Q: What surface does this nanobody cover on PhnG, the phosphonate C-P lyase system protein from Alphaproteobacteria?

Target: MDDTLSVLARVDAAKLKSFAETLIPDLGEIEVLQSQSGLVMLPMRDTAKGVAFHLGEILMSEAHIRKGDMQGYGMRRGHDLEASMAMALVDLAIAAEVRSADCRAFCDAQAETLQKADEDVLRRVEATRVKMETC

Starting nanobody: QVQLQESGGGLVQPGGSLRLSCAASGFTFSIYMMRWYRQAPGEEREFVAFISFSSGRTNYADSVKGRFTISRDNGKNTLYLQMNSLKPEDTAVYFCVATTFSGEASWGQGTQVTVSS

Predicted starting complex, target first:
Amino acid sequence: MDDTLSVLARVDAAKLKSFAETLIPDLGEIEVLQSQSGLVMLPMRDTAKGVAFHLGEILMSEAHIRKGDMQGYGMRRGHDLEASMAMALVDLAIAAEVRSADCRAFCDAQAETLQKADEDVLRRVEATRVKMETC
Amino acid sequence: QVQLQESGGGLVQPGGSLRLSCAASGFTFSIYMMRWYRQAPGEEREFVAFISFSSGRTNYADSVKGRFTISRDNGKNTLYLQMNSLKPEDTAVYFCVATTFSGEASWGQGTQVTVSS
Repeated sequence: MDDTLSVLARVDAAKLKSFAETLIPDLGEIEVLQSQSGLVMLPMRDTAKGVAFHLGEILMSEAHIRKGDMQGYGMRRGHDLEASMAMALVDLAIAAEVRSADCRAFCDAQAETLQKADEDVLRRVEATRVKMETC
Repeated sequence: QVQLQESGGGLVQPGGSLRLSCAASGFTFSIYMMRWYRQAPGEEREFVAFISFSSGRTNYADSVKGRFTISRDNGKNTLYLQMNSLKPEDTAVYFCVATTFSGEASWGQGTQVTVSS
């Protein structure tokens, strides 16, 4: 999984927050456009009884931030507004070319960690995994 | 350097109102979670109110719910606490607190609120 946003959505929250906090001094002034949680409808595939989609809801936390013309976005499963903000900060840093090499190295290291974890528990994760989507 | 300066405390009669302000500087205010705490003489510090990054999520101690309102103005780097229907038990020093993602807290020096008949 080489998608930066997919990695950041799955990274351990504490590790993500610790890394993102180091970026804040370099990012300077940031406008918070949105920081909220809410239910997101996901289609459920249950065609055995002819039941329509929209049978499941997943709680998501999201953050949308801006620095000048650059934006950052975070969306993670659960209630953790801090983790979605941390994700948005890393996304913004990459877009603004602020310590982008460090951000990519962080993502690469976390992708490897997630790969190893997936190999250990992959059958269960494969069946139920929620992947973040953009509208 | 995180700097927090509270103001707006004072003496007020029971049933009265006060609005506390906390001026913040030296950090990117908009991405810090903010809290008010209070401490009465001889007591431990007590949580009063919490506000997230954009006013989208707030939380209050049961003892102040419905009477106190936390708010923030990210454009002015200022946190507020509107205190209505004040009671003698609200008498305390009120502190503004900023927390990092790691949970490290920075505290203001406090402002005295005294509710006395």

A: It covers helical faces and a neighboring loop and strand. Numbered sequentially along each chain, the target offers hydrophobic Ile24, Ile30, Leu81, Met85 and Leu89 alongside acidic Glu21 and Glu82. All structures and binding outcomes here are computed, not measured.

Q: What happens with the binder replacements Thr28Gln in CDR1 and Ser52Trp in CDR2?

A: Predicted affinity is far lower, so the start remains the incumbent. Thr28 hydrogen-bonds to the target's Gly28 backbone, while Ser52 only grazes target Ser35 and Leu81. The candidate has no reliable pose. Tryptophan may be too bulky, but either replacement could be responsible.

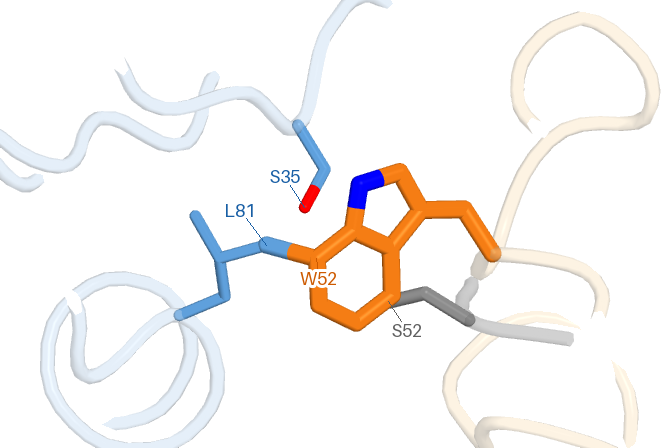
Ser52Trp is shown near target Ser35 and Leu81, with the old side chain gray, the new one orange and target residues blue. Each close-up shows one of several predicted models, with close polar atoms joined by dashes; a bond that most other predictions lack is treated as absent in the text.

Q: And Ile31Val in CDR1?

A: Computed binding goes up, and this candidate becomes the incumbent. Valine keeps isoleucine's contacts with target Ile24 and Ile30 and trades Leu89 for Met85. Binder Thr28 gains contact with target Ile30, and binder Phe101 and Ser102 each add a hydrogen bond to target Glu21, although Phe101 leaves Glu82. The shorter side chain may let the loops settle better.

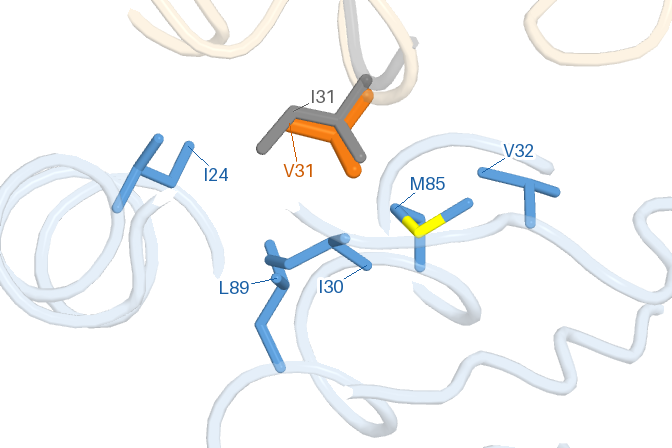
Ile31Val is shown with target Ile24, Ile30, Met85 and Leu89.

Q: What about Ser102Thr in CDR3?

A: Predicted affinity is essentially unchanged, and the incumbent stays. Threonine preserves both hydrogen bonds to target Glu21 and adds contact with Ser18, without evident benefit.

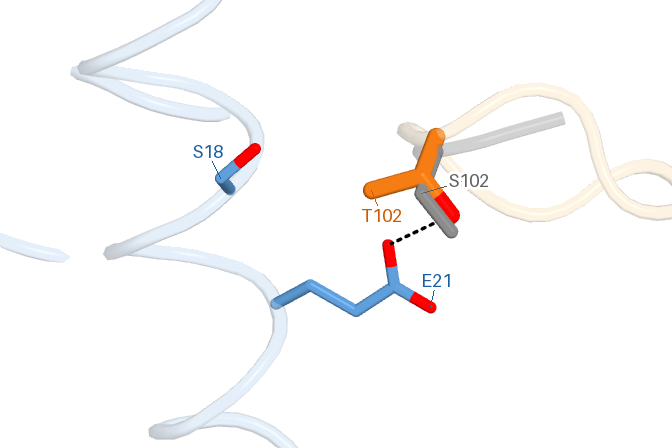
Ser102Thr is shown with target Ser18 and Glu21.

Q: How do Tyr32Phe in CDR1 and Arg57Phe in CDR2 fare?

A: The calculation disfavors the pair. Binder position 32 loses most of its contact with target Ile24, while either residue at 57 rests against target Leu81. Binder Phe101 regains target Glu82, but Ser102 loses its side-chain bond to Glu21. The losses may explain the result, though neither replacement is isolated.

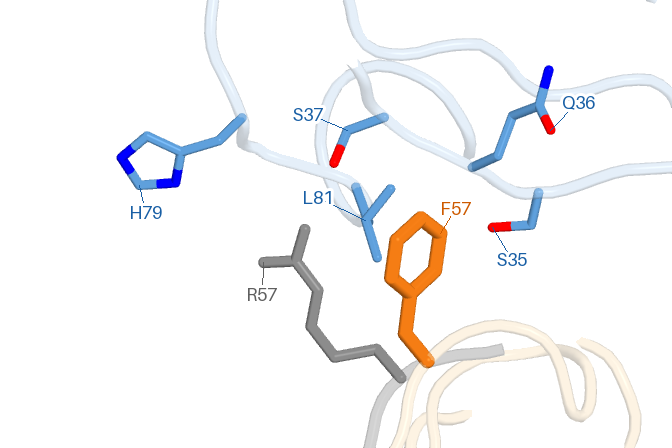
Arg57Phe is shown with target Ser35, His79 and Leu81.

Q: What about Ser54Thr in CDR2 with Phe101Gly in CDR3?

A: Computed binding goes down sharply, with no dependable placement. In the incumbent, Ser54 bonds to the target's Ser35 backbone, and Phe101 lies against target Lys17, Glu21, Met85, Ala86 and Leu89. Glycine would leave that patch uncovered, a plausible cause, although threonine may contribute.

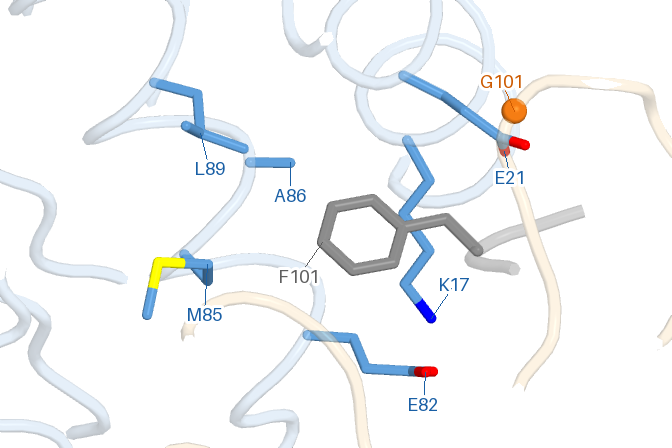
Phe101Gly is laid onto the earlier pose, with target Lys17, Glu21, Met85 and Leu89.

Q: And Thr28Ile with Thr100Ala in CDR3?

A: This candidate is strongly disfavored by the calculation, and its pose is uncertain. Binder Thr28 bonds to the target's Gly28 backbone and Thr100 to target Glu21. Both replacements remove a hydroxyl, so lost hydrogen bonding is a reasonable suspicion.

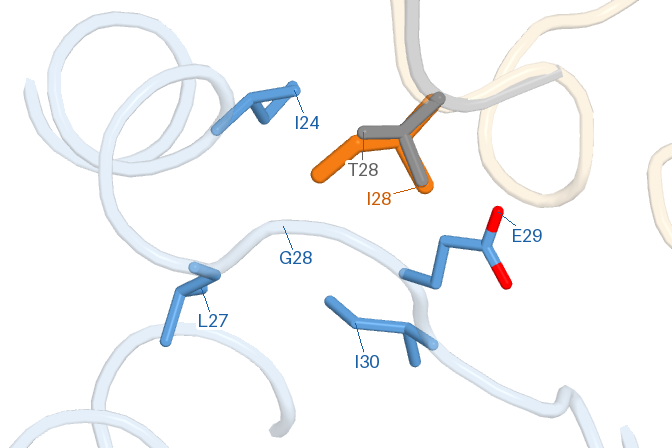
Thr28Ile is shown with target Ile24, Gly28 and Ile30.

Q: What does Phe53Trp in CDR2 do alongside Thr100Asp?

A: Predicted affinity is much lower, and no convincing pose emerges. Phe53 normally nestles among target Ser35, Leu81, Glu82 and Met85. Tryptophan might crowd them, while aspartate could repel target Glu21, the threonine's partner.

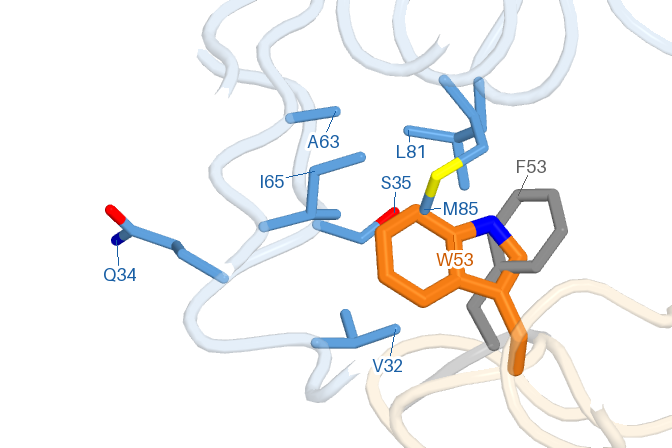
Phe53Trp is laid onto the earlier pose, with target Val32, Ser35, Leu81 and Met85.

Q: What about Gly56Asp in CDR2?

A: Computed binding holds about level, so glycine stays. It has no lasting target contact, and aspartate merely brushes target Ser35 and Gln36. Elsewhere, binder Phe101 gains target Glu82 while Ser102 loses one bond to Glu21.

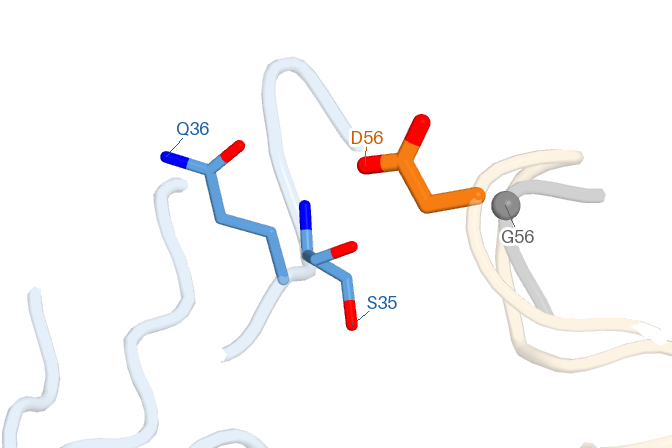
Gly56Asp is shown with target Ser35 and Gln36.

Q: And Thr100His alone?

A: Predicted affinity falls steeply. Threonine both touches and hydrogen-bonds to target Glu21, whereas the histidine candidate cannot be placed reliably. The ring may be too large to reproduce that arrangement.

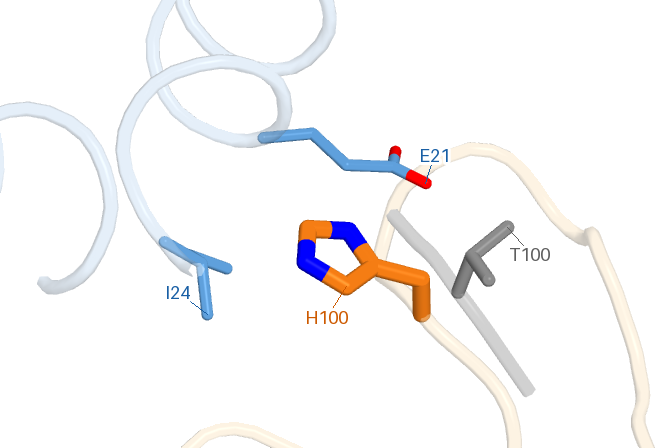
Thr100His is laid onto the earlier pose, with target Glu21 and Ile24.

Q: How about Tyr32Met with Thr100Tyr?

A: The calculation heavily disfavors it. Methionine gives up the contact with target Ile24. Tyrosine at 100 touches target Glu21 without hydrogen-bonding to it, and the backbone of binder Phe101 loses its bond there too. This fits a size limit at 100, though the two effects cannot be separated.

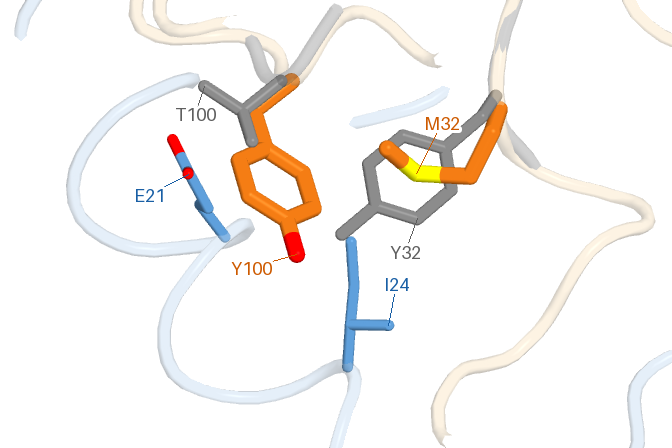
Thr100Tyr and Tyr32Met are shown with target Glu21 and Ile24.

Q: And Thr100Ser with Phe101Leu?

A: Predicted affinity is higher, and both join Val31 in the incumbent. Serine keeps the hydrogen bond to target Glu21 with less packing. Leucine retains the backbone bond to Glu21 and contacts with target Met85 and Ala86, gains Glu82, and no longer leans on Lys17, Glu21 or Leu89. Smaller residues of similar chemistry may fit more easily, but neither earns the credit alone.

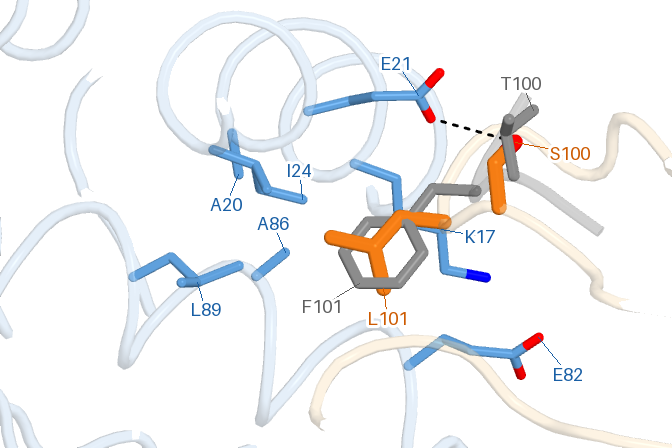
Phe101Leu and Thr100Ser are shown with target Lys17, Glu21, Glu82 and Ala86.

Q: What about Ser102Thr with Glu104Arg, also in CDR3?

A: Computed binding goes up, making this the incumbent. Threonine keeps both bonds to target Glu21 and adds packing against Lys17, Ser18 and Glu21, while binder Leu101 reaches target Ile24. Arginine hardly contacts Glu21 but removes a negative charge beside it. Since Ser102Thr alone is neutral in an earlier background, relief of repulsion is a plausible explanation, though the replacements may cooperate.

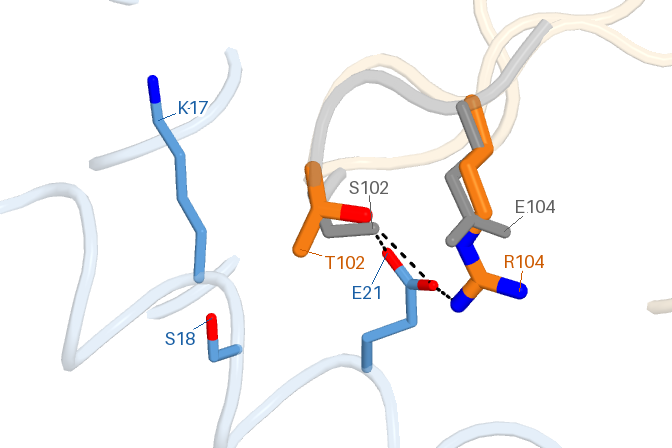
Ser102Thr and Glu104Arg are shown with target Lys17, Ser18 and Glu21.

Q: How does Met33Asn in CDR1 fare with Ser54Tyr?

A: Predicted affinity is lower. Asparagine exchanges methionine's packing against target Leu81 and Glu82 for a hydrogen bond to Glu82. Tyrosine exchanges serine's bond to the target's Ser35 backbone for contact with Leu33 and Gln34. Together, the gains apparently fail to repay the losses.

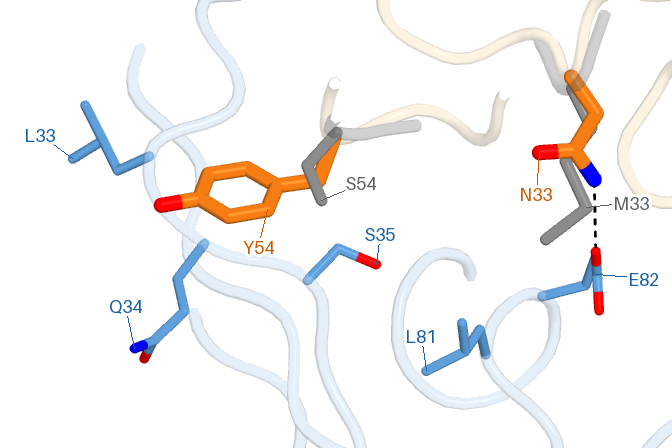
Ser54Tyr and Met33Asn are shown with target Leu33, Gln34, Ser35, Leu81 and Glu82.

Q: And Phe53Trp by itself?

A: Computed binding drops a long way. Tryptophan keeps phenylalanine's partners and adds target Val32, but binder Val31 loses target Met85, and binder Ser54 and Leu101 lose their bonds to target Ser35 and Glu21, respectively. The larger ring seems to unsettle all three loops.

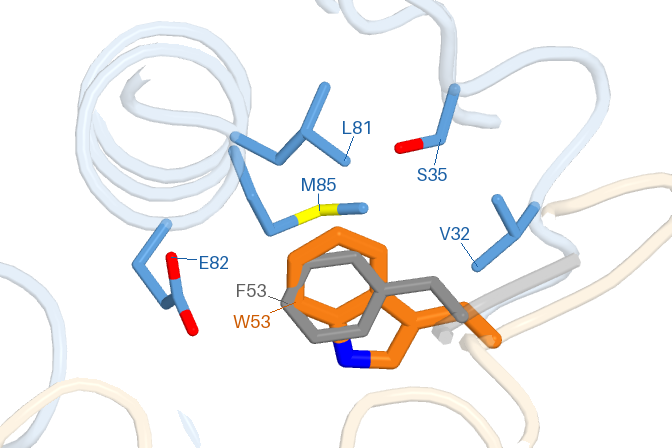
Phe53Trp is shown with target Val32, Ser35, Leu81, Glu82 and Met85.

Q: What about Ser30Thr in CDR1 with Thr102Ser?

A: This pair is disfavored by the calculation. Threonine at 30 keeps the bond to the target's Ile30 backbone and adds packing there. Serine at 102 keeps its hydrogen bonds but sheds packing against target Lys17, Ser18 and Glu21, and binder Leu101 loses target Ile24. That suggests, without isolating it, a role for the methyl group at 102 in this background.

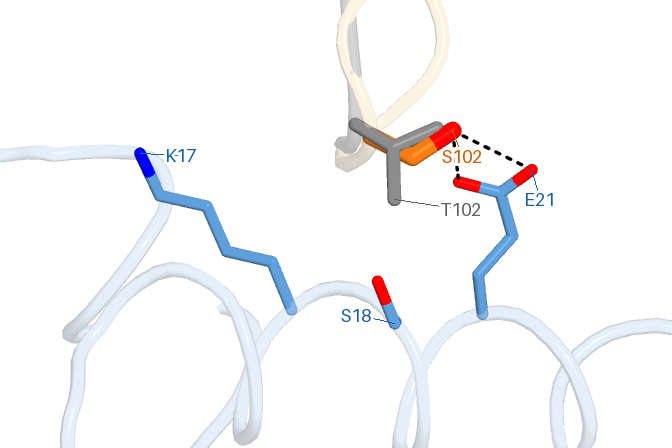
Thr102Ser is shown with target Lys17, Ser18 and Glu21.

Q: Which design comes out best overall?

A: The one carrying Ile31Val, Thr100Ser, Phe101Leu, Ser102Thr and Glu104Arg. Its predicted affinity is far higher than the start's, and its interface is modelled with confidence.

Its sequence: QVQLQESGGGLVQPGGSLRLSCAASGFTFSVYMMRWYRQAPGEEREFVAFISFSSGRTNYADSVKGRFTISRDNGKNTLYLQMNSLKPEDTAVYFCVATSLTGRASWGQGTQVTVSS

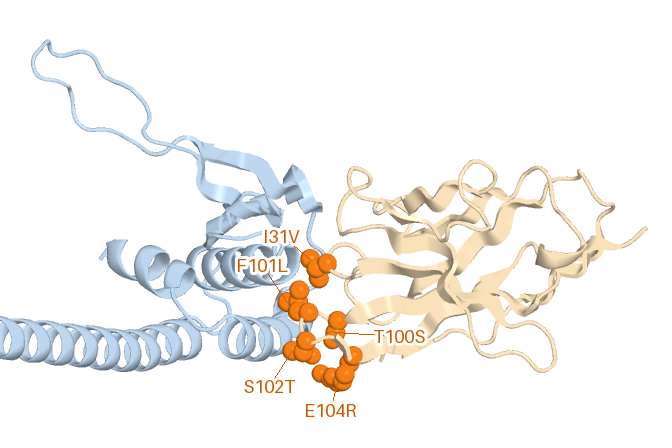
The whole complex is shown with the target pale blue, the binder pale orange and side chains that differ from the start as orange spheres.

Q: So what does this target want from a binder?

A: The predictions favor hydrogen bonds from CDR3 to target Glu21: a small hydroxyl residue at 100, the backbone of a hydrophobic residue such as leucine at 101, and threonine at 102, accompanied by arginine rather than glutamate at 104. They favor moderately sized hydrophobic side chains on the adjoining patch, with binder Val31 against target Ile24, Ile30 and Met85, and binder Met33 and Phe53 around target Leu81. Binder Thr28, Ser30 and Ser54 supply small polar groups that bond to the target's backbone.

The clearest things to avoid are tryptophan at 53 and histidine at 100. Paired replacements also caution against alanine, aspartate or tyrosine at 100 and glycine at 101. An added contact is not enough to raise predicted affinity, particularly when existing hydrogen bonds are lost.